Shaping a minibinder against a UspA domain

The target is a UspA domain-containing protein from Burkholderiales. Its site combines a largely hydrophobic patch, charged and polar side chains, and neighbouring loops. All structures and binding outcomes here come from computer prediction, not laboratory measurement.

Target sequence: MTRILVPIEPEEPARTRSAIEQVVRMRRSDRVTVRLLRVQPKVSGHVAMLFSARELLELQLEAGAEDLQYAQRLLDLAGVPYASTVLVGRTAETIAMAARDYGCDRIVFGRDEPGLAGRIFGSLAQQVRQHLGASGDPQVIGS

Starting binder, 71 residues: MDVRKVVFKKAQKEFNRLVHETLKELAENGEEEAYEEFKSLVEDEESYELLFFLKFMEMLSETLKELEEEN

Co-folded model of the target and the binder:
Amino acid sequence: MTRILVPIEPEEPARTRSAIEQVVRMRRSDRVTVRLLRVQPKVSGHVAMLFSARELLELQLEAGAEDLQYAQRLLDLAGVPYASTVLVGRTAETIAMAARDYGCDRIVFGRDEPGLAGRIFGSLAQQVRQHLGASGDPQVIGS
Amino acid sequence: MDVRKVVFKKAQKEFNRLVHETLKELAENGEEEAYEEFKSLVEDEESYELLFFLKFMEMLSETLKELEEEN
Repeated sequence: MTRILVPIEPEEPARTRSAIEQVVRMRRSDRVTVRLLRVQPKVSGHVAMLFSARELLELQLEAGAEDLQYAQRLLDLAGVPYASTVLVGRTAETIAMAARDYGCDRIVFGRDEPGLAGRIFGSLAQQVRQHLGASGDPQVIGS
Repeated sequence: MDVRKVVFKKAQKEFNRLVHETLKELAENGEEEAYEEFKSLVEDEESYELLFFLKFMEMLSETLKELEEEN
């Protein structure tokens, strides 16, 4: 059973499609589990003047759940079962920690659109590899 | 309907979009120095939180003004 983590950035729908297509292909040749992950940036700061800590957490978790809906629809259409997780934190660091905590074998990011758009996140896959260290486990797939 | 919460959710989506589009535009225009400065700004936790707060307050103010005009 191969455990796959799929981090989602809602502003990159083409990357999401690419990641889901890769996961669907992997399921043809292996038994897989799929976990979608959205990492919400912290926004506490001055906003805490208007919301309790509980309210703020609820709002961030709800927004993260909404951010996952496109990927969930793609997996539903493909008939692929999945779990979903929303976390709050620094994006690359939190992805690496989640992959270890869930015992993931692979992290699938998908491919950028052609051109410079892929540089906007500074190669999130590479940043995650740096947080994981030199072990090569989990395997980071995509760019 | 809690207007604060509705606006907060809209602001998160809009702010995330603005950050992404700004970086994309700077990269496509070849403005490497501005790209790196803006990227560094939004990756800094305190700066990100402040910029989000300003966007949220702008949208909240606009929404409250619209509701006042309807009444």

The binder's first and third helices lie against the target's Val43, Val47, Leu50, Phe51, Leu56 and Leu59. Each step mutates the template, the best design so far, and is compared with it.

How does predicted affinity change with R17I and E45A? It holds about steady. In the binder's first helix, position 17 only grazes the target's Glu11 as either arginine or isoleucine. In the third, alanine gives up a salt bridge to the target's Lys42. That bridge seems dispensable, though new contacts with the target's Gln40 and Gln60 may compensate.

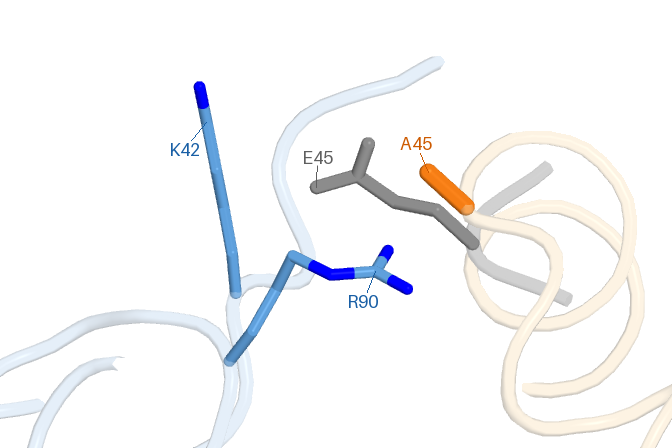
E45A near the target's Lys42 and Arg90, with the old side chain gray, the new one orange and target residues blue. Throughout, dashed lines are the polar contacts of just the one model drawn; a bond that most other predictions lack is treated as absent in the text.

Would the variant with F8E and F56V be predicted to bind better or worse than the template? Far worse, with no reliable placement on the target. The binder's Phe8 originally covers the target's Val43, Val47, Phe51, Leu56 and Leu59, while its Phe56 meets Leu50 and Phe51. Putting a charge into this greasy patch and shrinking a ring to valine could each be costly.

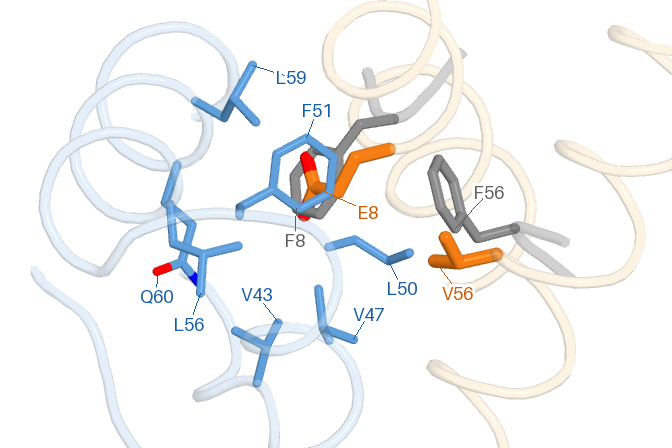
F8E and F56V around the target's Val43, Val47, Leu50, Phe51 and Leu59.

Is predicted binding diminished by R4M, E43R and Y48F? Yes, it is. Methionine rests on the target's Leu50 and Phe51 but cannot reproduce arginine's hydrogen bond to the Leu50 backbone or its salt bridge to Glu55. The binder's new Arg43, in the second helix, hydrogen-bonds to the target's Gln127, and its ring at 48 stays on the target's Pro41. Position 4 is a plausible source of the loss.

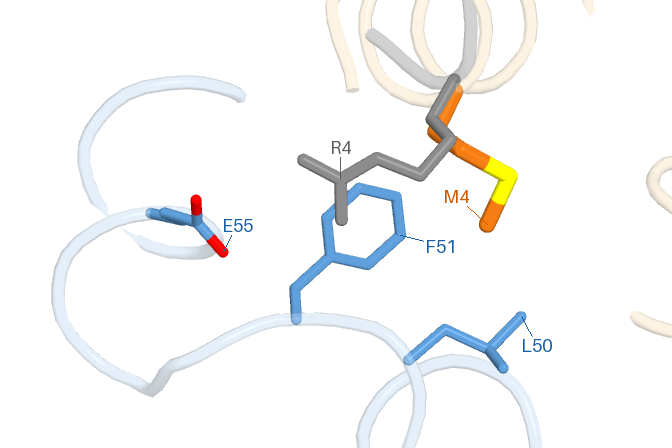
R4M beside the target's Leu50, Phe51 and Glu55.

What do K10E, R17E and K55F do to predicted affinity? Very little. Binder positions 10 and 55 have no stable target contact before or after, and 17 still just brushes the target's Glu11. The binder's Arg4 also loses its bridge to the target's Glu55, suggesting that this pairing is not essential.

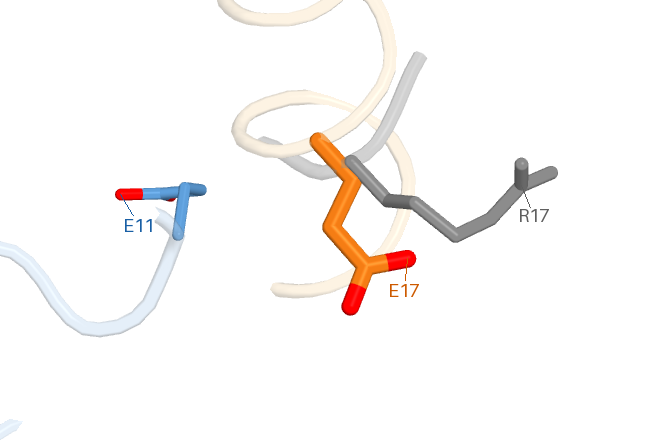
R17E near the target's Glu11.

Should R4Q, K5M and N16D make modelled binding better or worse? Worse. Binder positions 4 and 5 keep some packing but both lose their bridges to the target's Glu55, and 4 loses its backbone hydrogen bond. At 16, aspartate trades a hydrogen bond with the target's Glu11 for a bridge to Arg38, while sitting close to the acidic Glu9 and Glu11. Lost attraction and added repulsion may both contribute.

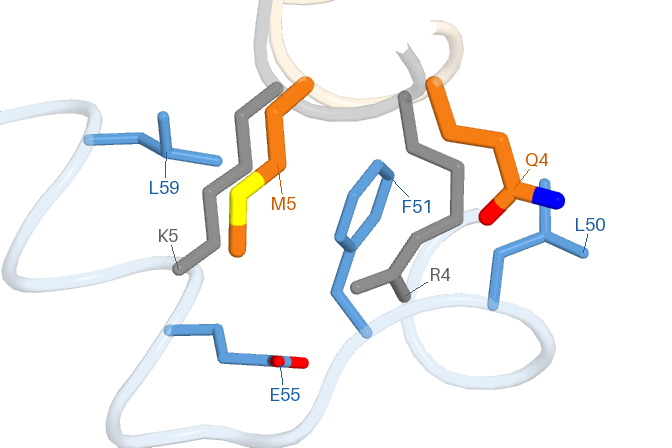
K5M and R4Q beside the target's Leu50, Phe51, Glu55 and Leu59.

Do Y35W, E45D and F56V weaken predicted binding? Yes, greatly, and the binder finds no convincing position. Tryptophan enlarges a second-helix residue that skimmed the target's Arg119, Ile120 and Phe121, and aspartate shortens the partner of the target's Lys42. F56V has now appeared in two large losses, which hints that the target's Leu50 and Phe51 need the ring, without isolating it.

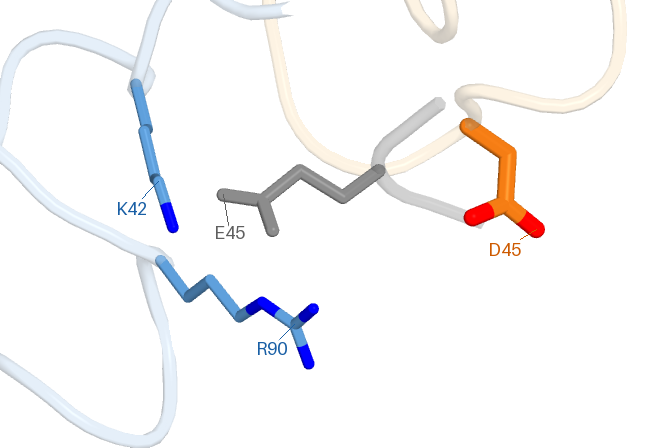
E45D near the target's Lys42 and Arg90.

How does predicted affinity respond to R4Q, E45P and E49K? It falls. Glutamine again keeps only the contact with the target's Phe51. Proline abandons the target's Lys42 and may disturb the binder's third helix. Lysine at 49 lies against the target's Lys42, Val43 and Gly45, but lacks glutamate's ability to accept a hydrogen bond from the Gly45 backbone.

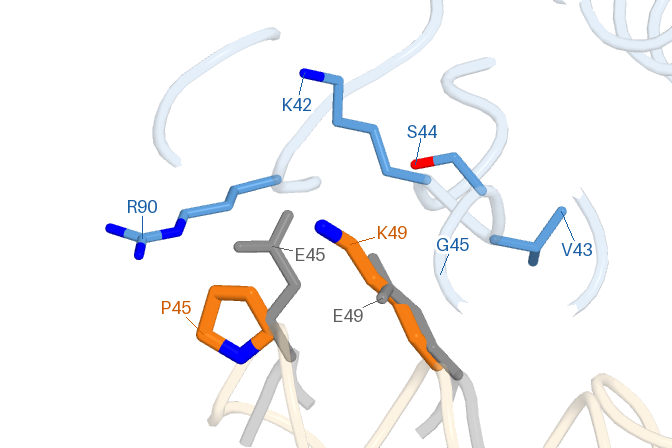
E49K and E45P near the target's Lys42, Val43, Gly45 and Arg90.

With K5E, L23I and E45L, would the binder be expected to fare better or worse? Much worse, with no dependable binding arrangement. Glutamate replaces the lysine paired with the target's Glu55, so repulsion is a likely factor. Isoleucine also reshapes a side chain resting on the target's Ile120, and leucine cannot form a salt bridge with its Lys42.

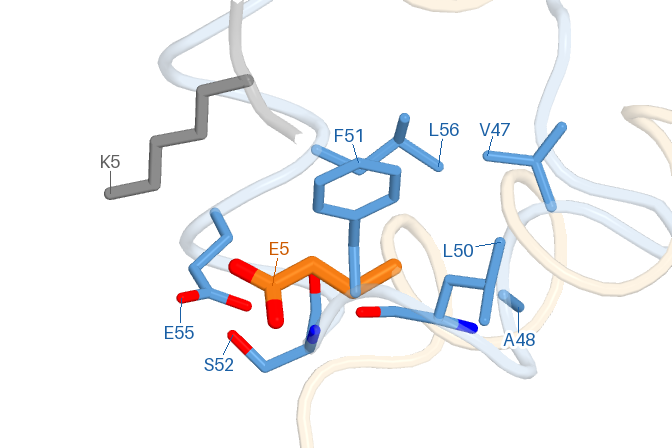
K5E near the target's Phe51, Glu55 and Leu56, with the variant laid onto the earlier design's pose.

Is modelled binding reduced by K5L and A27Y? Yes. Leucine touches the target's Phe51 and Leu59 but surrenders the packing and salt bridge with Glu55. Tyrosine, farther along the binder's first helix, reaches the target's Leu116, Arg119 and Ile120, which alanine did not, and hydrogen-bonds to Arg119. Added contacts evidently do not guarantee a better prediction.

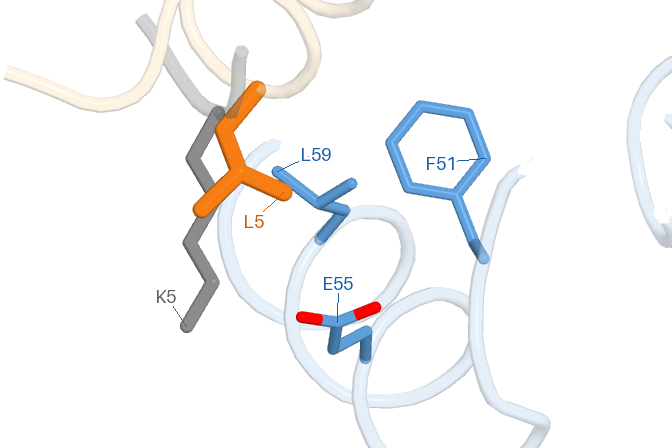
K5L beside the target's Phe51, Glu55 and Leu59.

What happens to predicted affinity with R17K, A27L and A34K? It rises, and this design becomes the template. The binder's Lys17 packs against the target's Glu11, which arginine only grazed, and its Leu27 reaches the target's Leu116, a natural hydrophobic partner. Position 34 stays out of contact. The binder's Gln12 also engages the target's Gln40, Leu59 and Gln60, so no single mutation can claim the gain.

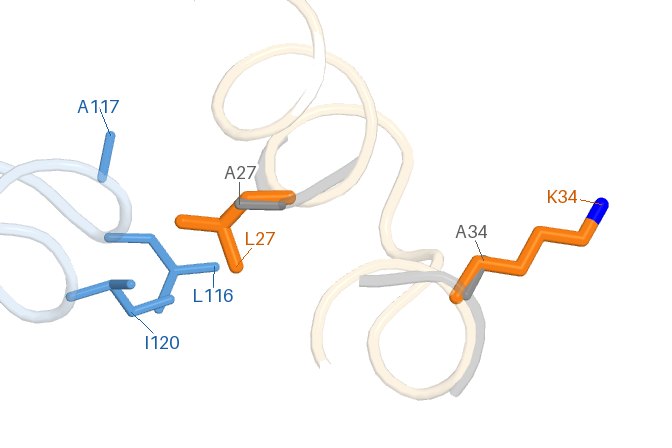
A27L and A34K, with the target's Leu116, Ala117 and Ile120.

Would K17E, L27A and E37A leave predicted binding better or worse? Worse. Glutamate at 17 scarcely reaches the like-charged Glu11 of the target, alanine at 27 loses the target's Leu116, and binder position 37 has no stable contact either way. The binder's Lys13 also loses a bridge to the target's Glu66. Changing 17 and 27 again supports their joint value without separating them.

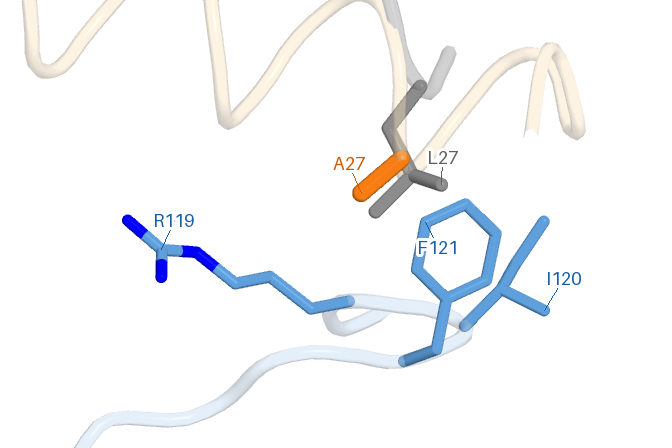
L27A near the target's Arg119, Ile120 and Phe121, with the old binder laid onto the new pose.

Is predicted binding diminished by Q12L and Y35F? No, it is enhanced, and both mutations join the template. Leucine at 12, in the first helix, gives up hydrogen bonds to the target's Gln40 and Leu59 backbone, keeps packing on Gln60 and adds Val43. Without its hydroxyl, the ring at 35 settles against the target's Arg119 and Ile120, having previously just grazed Ile120. Closer nonpolar packing at either place could explain the gain.

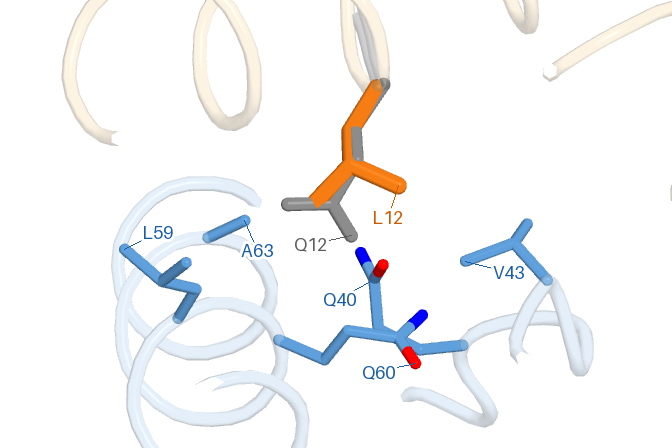
Q12L among the target's Gln40, Val43, Leu59, Gln60 and Ala63.

How does predicted affinity shift with R4Y and F53Y? It stays about level, so the template stands. Tyrosine at 4 replaces the hydrogen bond to the target's Leu50 backbone with packing on Leu50 and keeps Phe51. A broad ring may compensate where methionine and glutamine seemingly did not. At 53, in the third helix, tyrosine keeps the target's His46 but loses Val47.

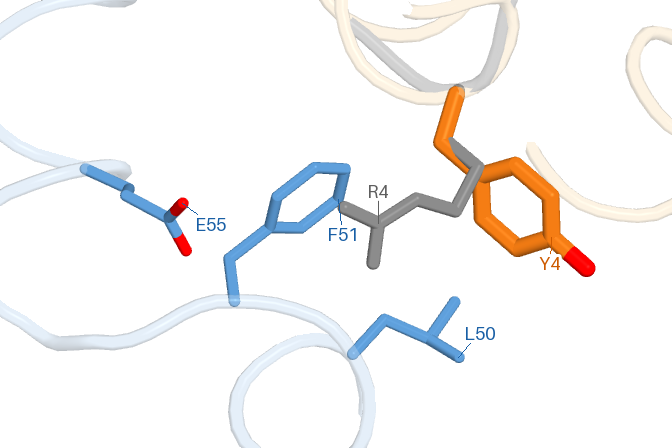
R4Y beside the target's Leu50, Phe51 and Glu55.

Would the variant with K5S and E49F be expected to bind better or worse? Far worse. Serine retains contact with the target's Leu59 but loses Glu55. Phenylalanine spreads along the target from Val43 to His46, yet forfeits the hydrogen bond to the Gly45 backbone. Each mutation removes a polar interaction, which the extra packing apparently cannot repay.

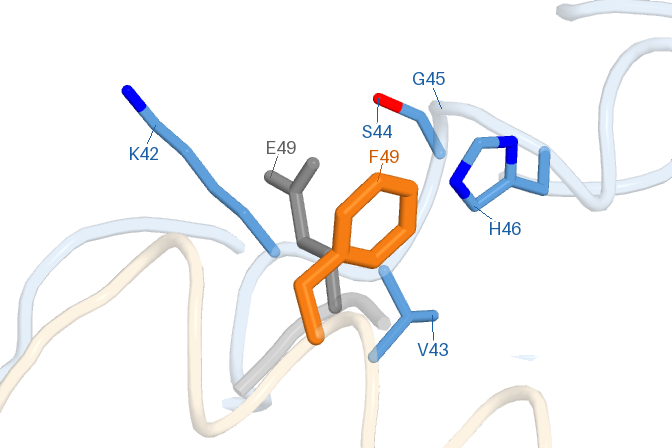
E49F along the target's Lys42, Val43, Ser44, Gly45 and His46.

Does predicted binding suffer with L12K, F52I and F56Y? Yes, severely, and the model cannot place the binder with confidence. Lysine brings charge to a position against the target's Val43, isoleucine removes a ring from its Val43 and Val47, and tyrosine adds a hydroxyl near its Leu50 and Phe51. Any of these could spoil the hydrophobic fit.

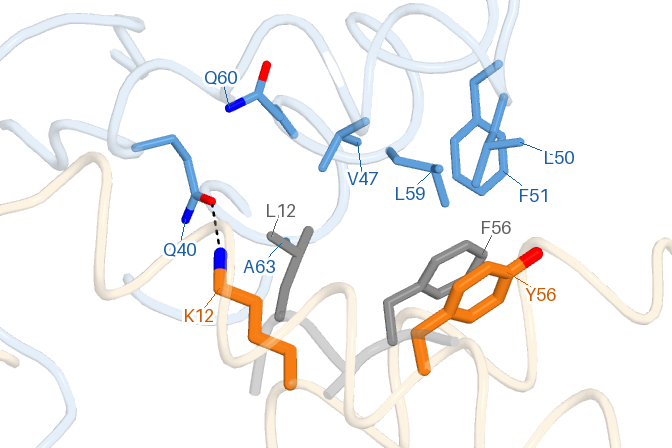
L12K and F56Y near the target's Gln40, Val47, Leu50, Phe51 and Gln60.

What is the effect of L12M and F53T on predicted affinity? It drops. Methionine keeps the target's Val43 and exchanges Gln60 for Pro41 and Ala63. Threonine still touches the target's His46 and Val47, though with less nonpolar surface than phenylalanine. Elsewhere, the binder's Phe8 leaves the target's Val47, and its Lys9 loses a bridge to Glu66. The contacts do not single out a cause.

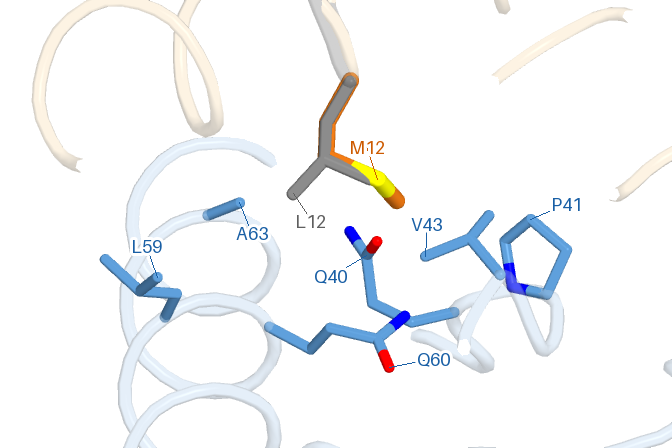
L12M among the target's Pro41, Val43, Gln60 and Ala63.

Would L12E, N16Q and E45P make computed binding better or worse? Worse. Glutamate at 12 hydrogen-bonds to the target's Gln40 and Gln60 but leaves Val43. Glutamine at 16 moves a hydrogen bond from the target's Glu9 to Arg38, and proline again loses its Lys42. The result fits a preference for leucine's packing at 12, though the proline could also be responsible.

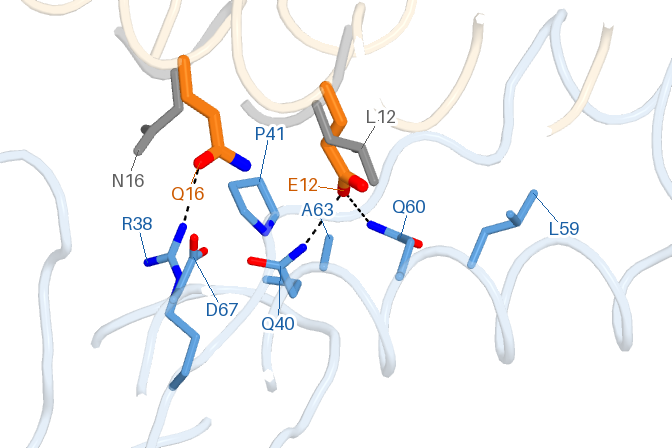
L12E and N16Q near the target's Arg38, Gln40 and Gln60.

Is modelled binding weakened by K17Q, F35Y and K39H? Yes, it is. Glutamine makes only glancing contact with the target's Glu11. Restoring the hydroxyl at 35 accompanies a move from the target's Arg119 and Ile120 to Phe121, and histidine loses the hydrogen bond that the binder's Lys39 made to the target's Ser123. The second helix seems less well seated.

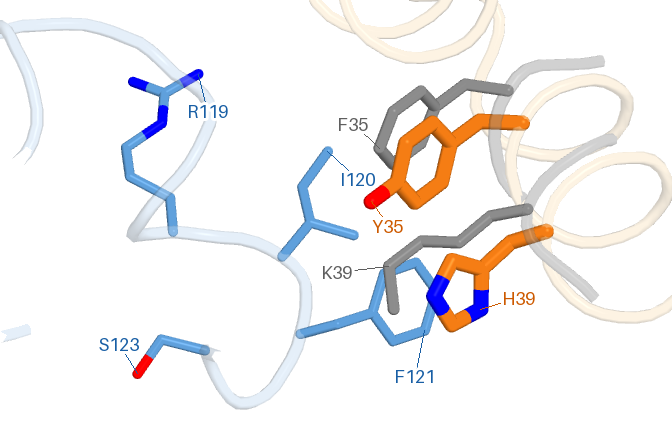
F35Y and K39H near the target's Arg119, Ile120, Phe121 and Ser123.

Where do K5F, K13H and H20Y take predicted affinity? It remains about the same, and the template is kept. Phenylalanine loses the bridge to the target's Glu55 but packs against Phe51, Glu55 and Leu59. Histidine at 13 swaps a bridge to the target's Glu66 for hydrogen bonds to Glu66 and Asp67. Tyrosine at 20 keeps the target's Glu9, Glu11 and Phe121, adding Glu12, Ile120 and a hydrogen bond to Glu9. These gains may offset the lost charge pairs.

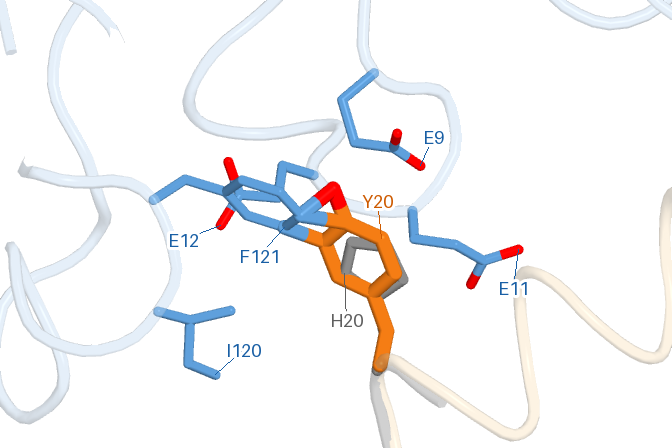
H20Y among the target's Glu9, Glu11, Glu12, Ile120 and Phe121.

The best design overall carries Q12L, R17K, A27L, A34K and Y35F. It is predicted to bind far better than the starting binder, with a confidently modelled interface.

Final binder: MDVRKVVFKKALKEFNKLVHETLKELLENGEEEKFEEFKSLVEDEESYELLFFLKFMEMLSETLKELEEEN

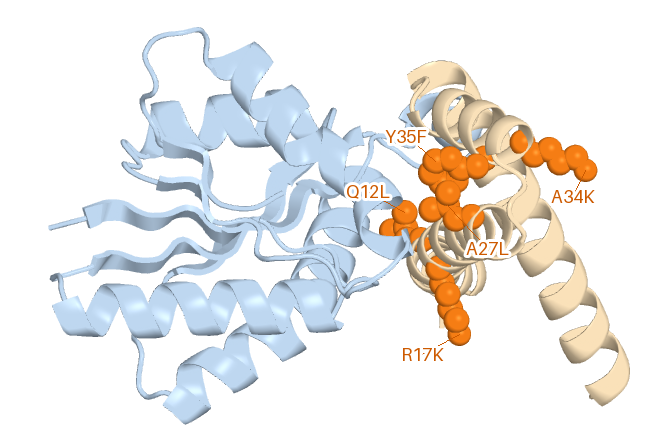
The final complex, with the target pale blue, the binder pale orange and side chains that differ from the start as orange spheres.

Because mutations came in groups, the preferences at single positions remain inferences. The predictions favor a nonpolar core, with the binder's Phe8, Phe52 and Phe56 covering the target's Val43, Val47, Leu50, Phe51, Leu56 and Leu59. Beside these, they favor leucine at binder position 12 and an aromatic ring at 53. A second patch, the target's Leu116, Arg119 and Ile120, appears to suit the binder's Leu23, Leu27 and Phe35.

Around the core, the predictions favor the binder's Lys5, Lys9 and Lys13 facing the target's Glu55, Glu62 and Glu66, and its Lys17 beside the target's Glu11. They also favor backbone hydrogen bonds from the binder's Arg4 and Glu49 to the target's Leu50 and Gly45. Aromatic rings at 4 and 5 appear tolerable, with no net gain. They disfavor charged or smaller side chains in the core, acids facing the target's acids, proline at binder position 45, and trading the polar interactions at 5 and 49 simply for more contact elsewhere.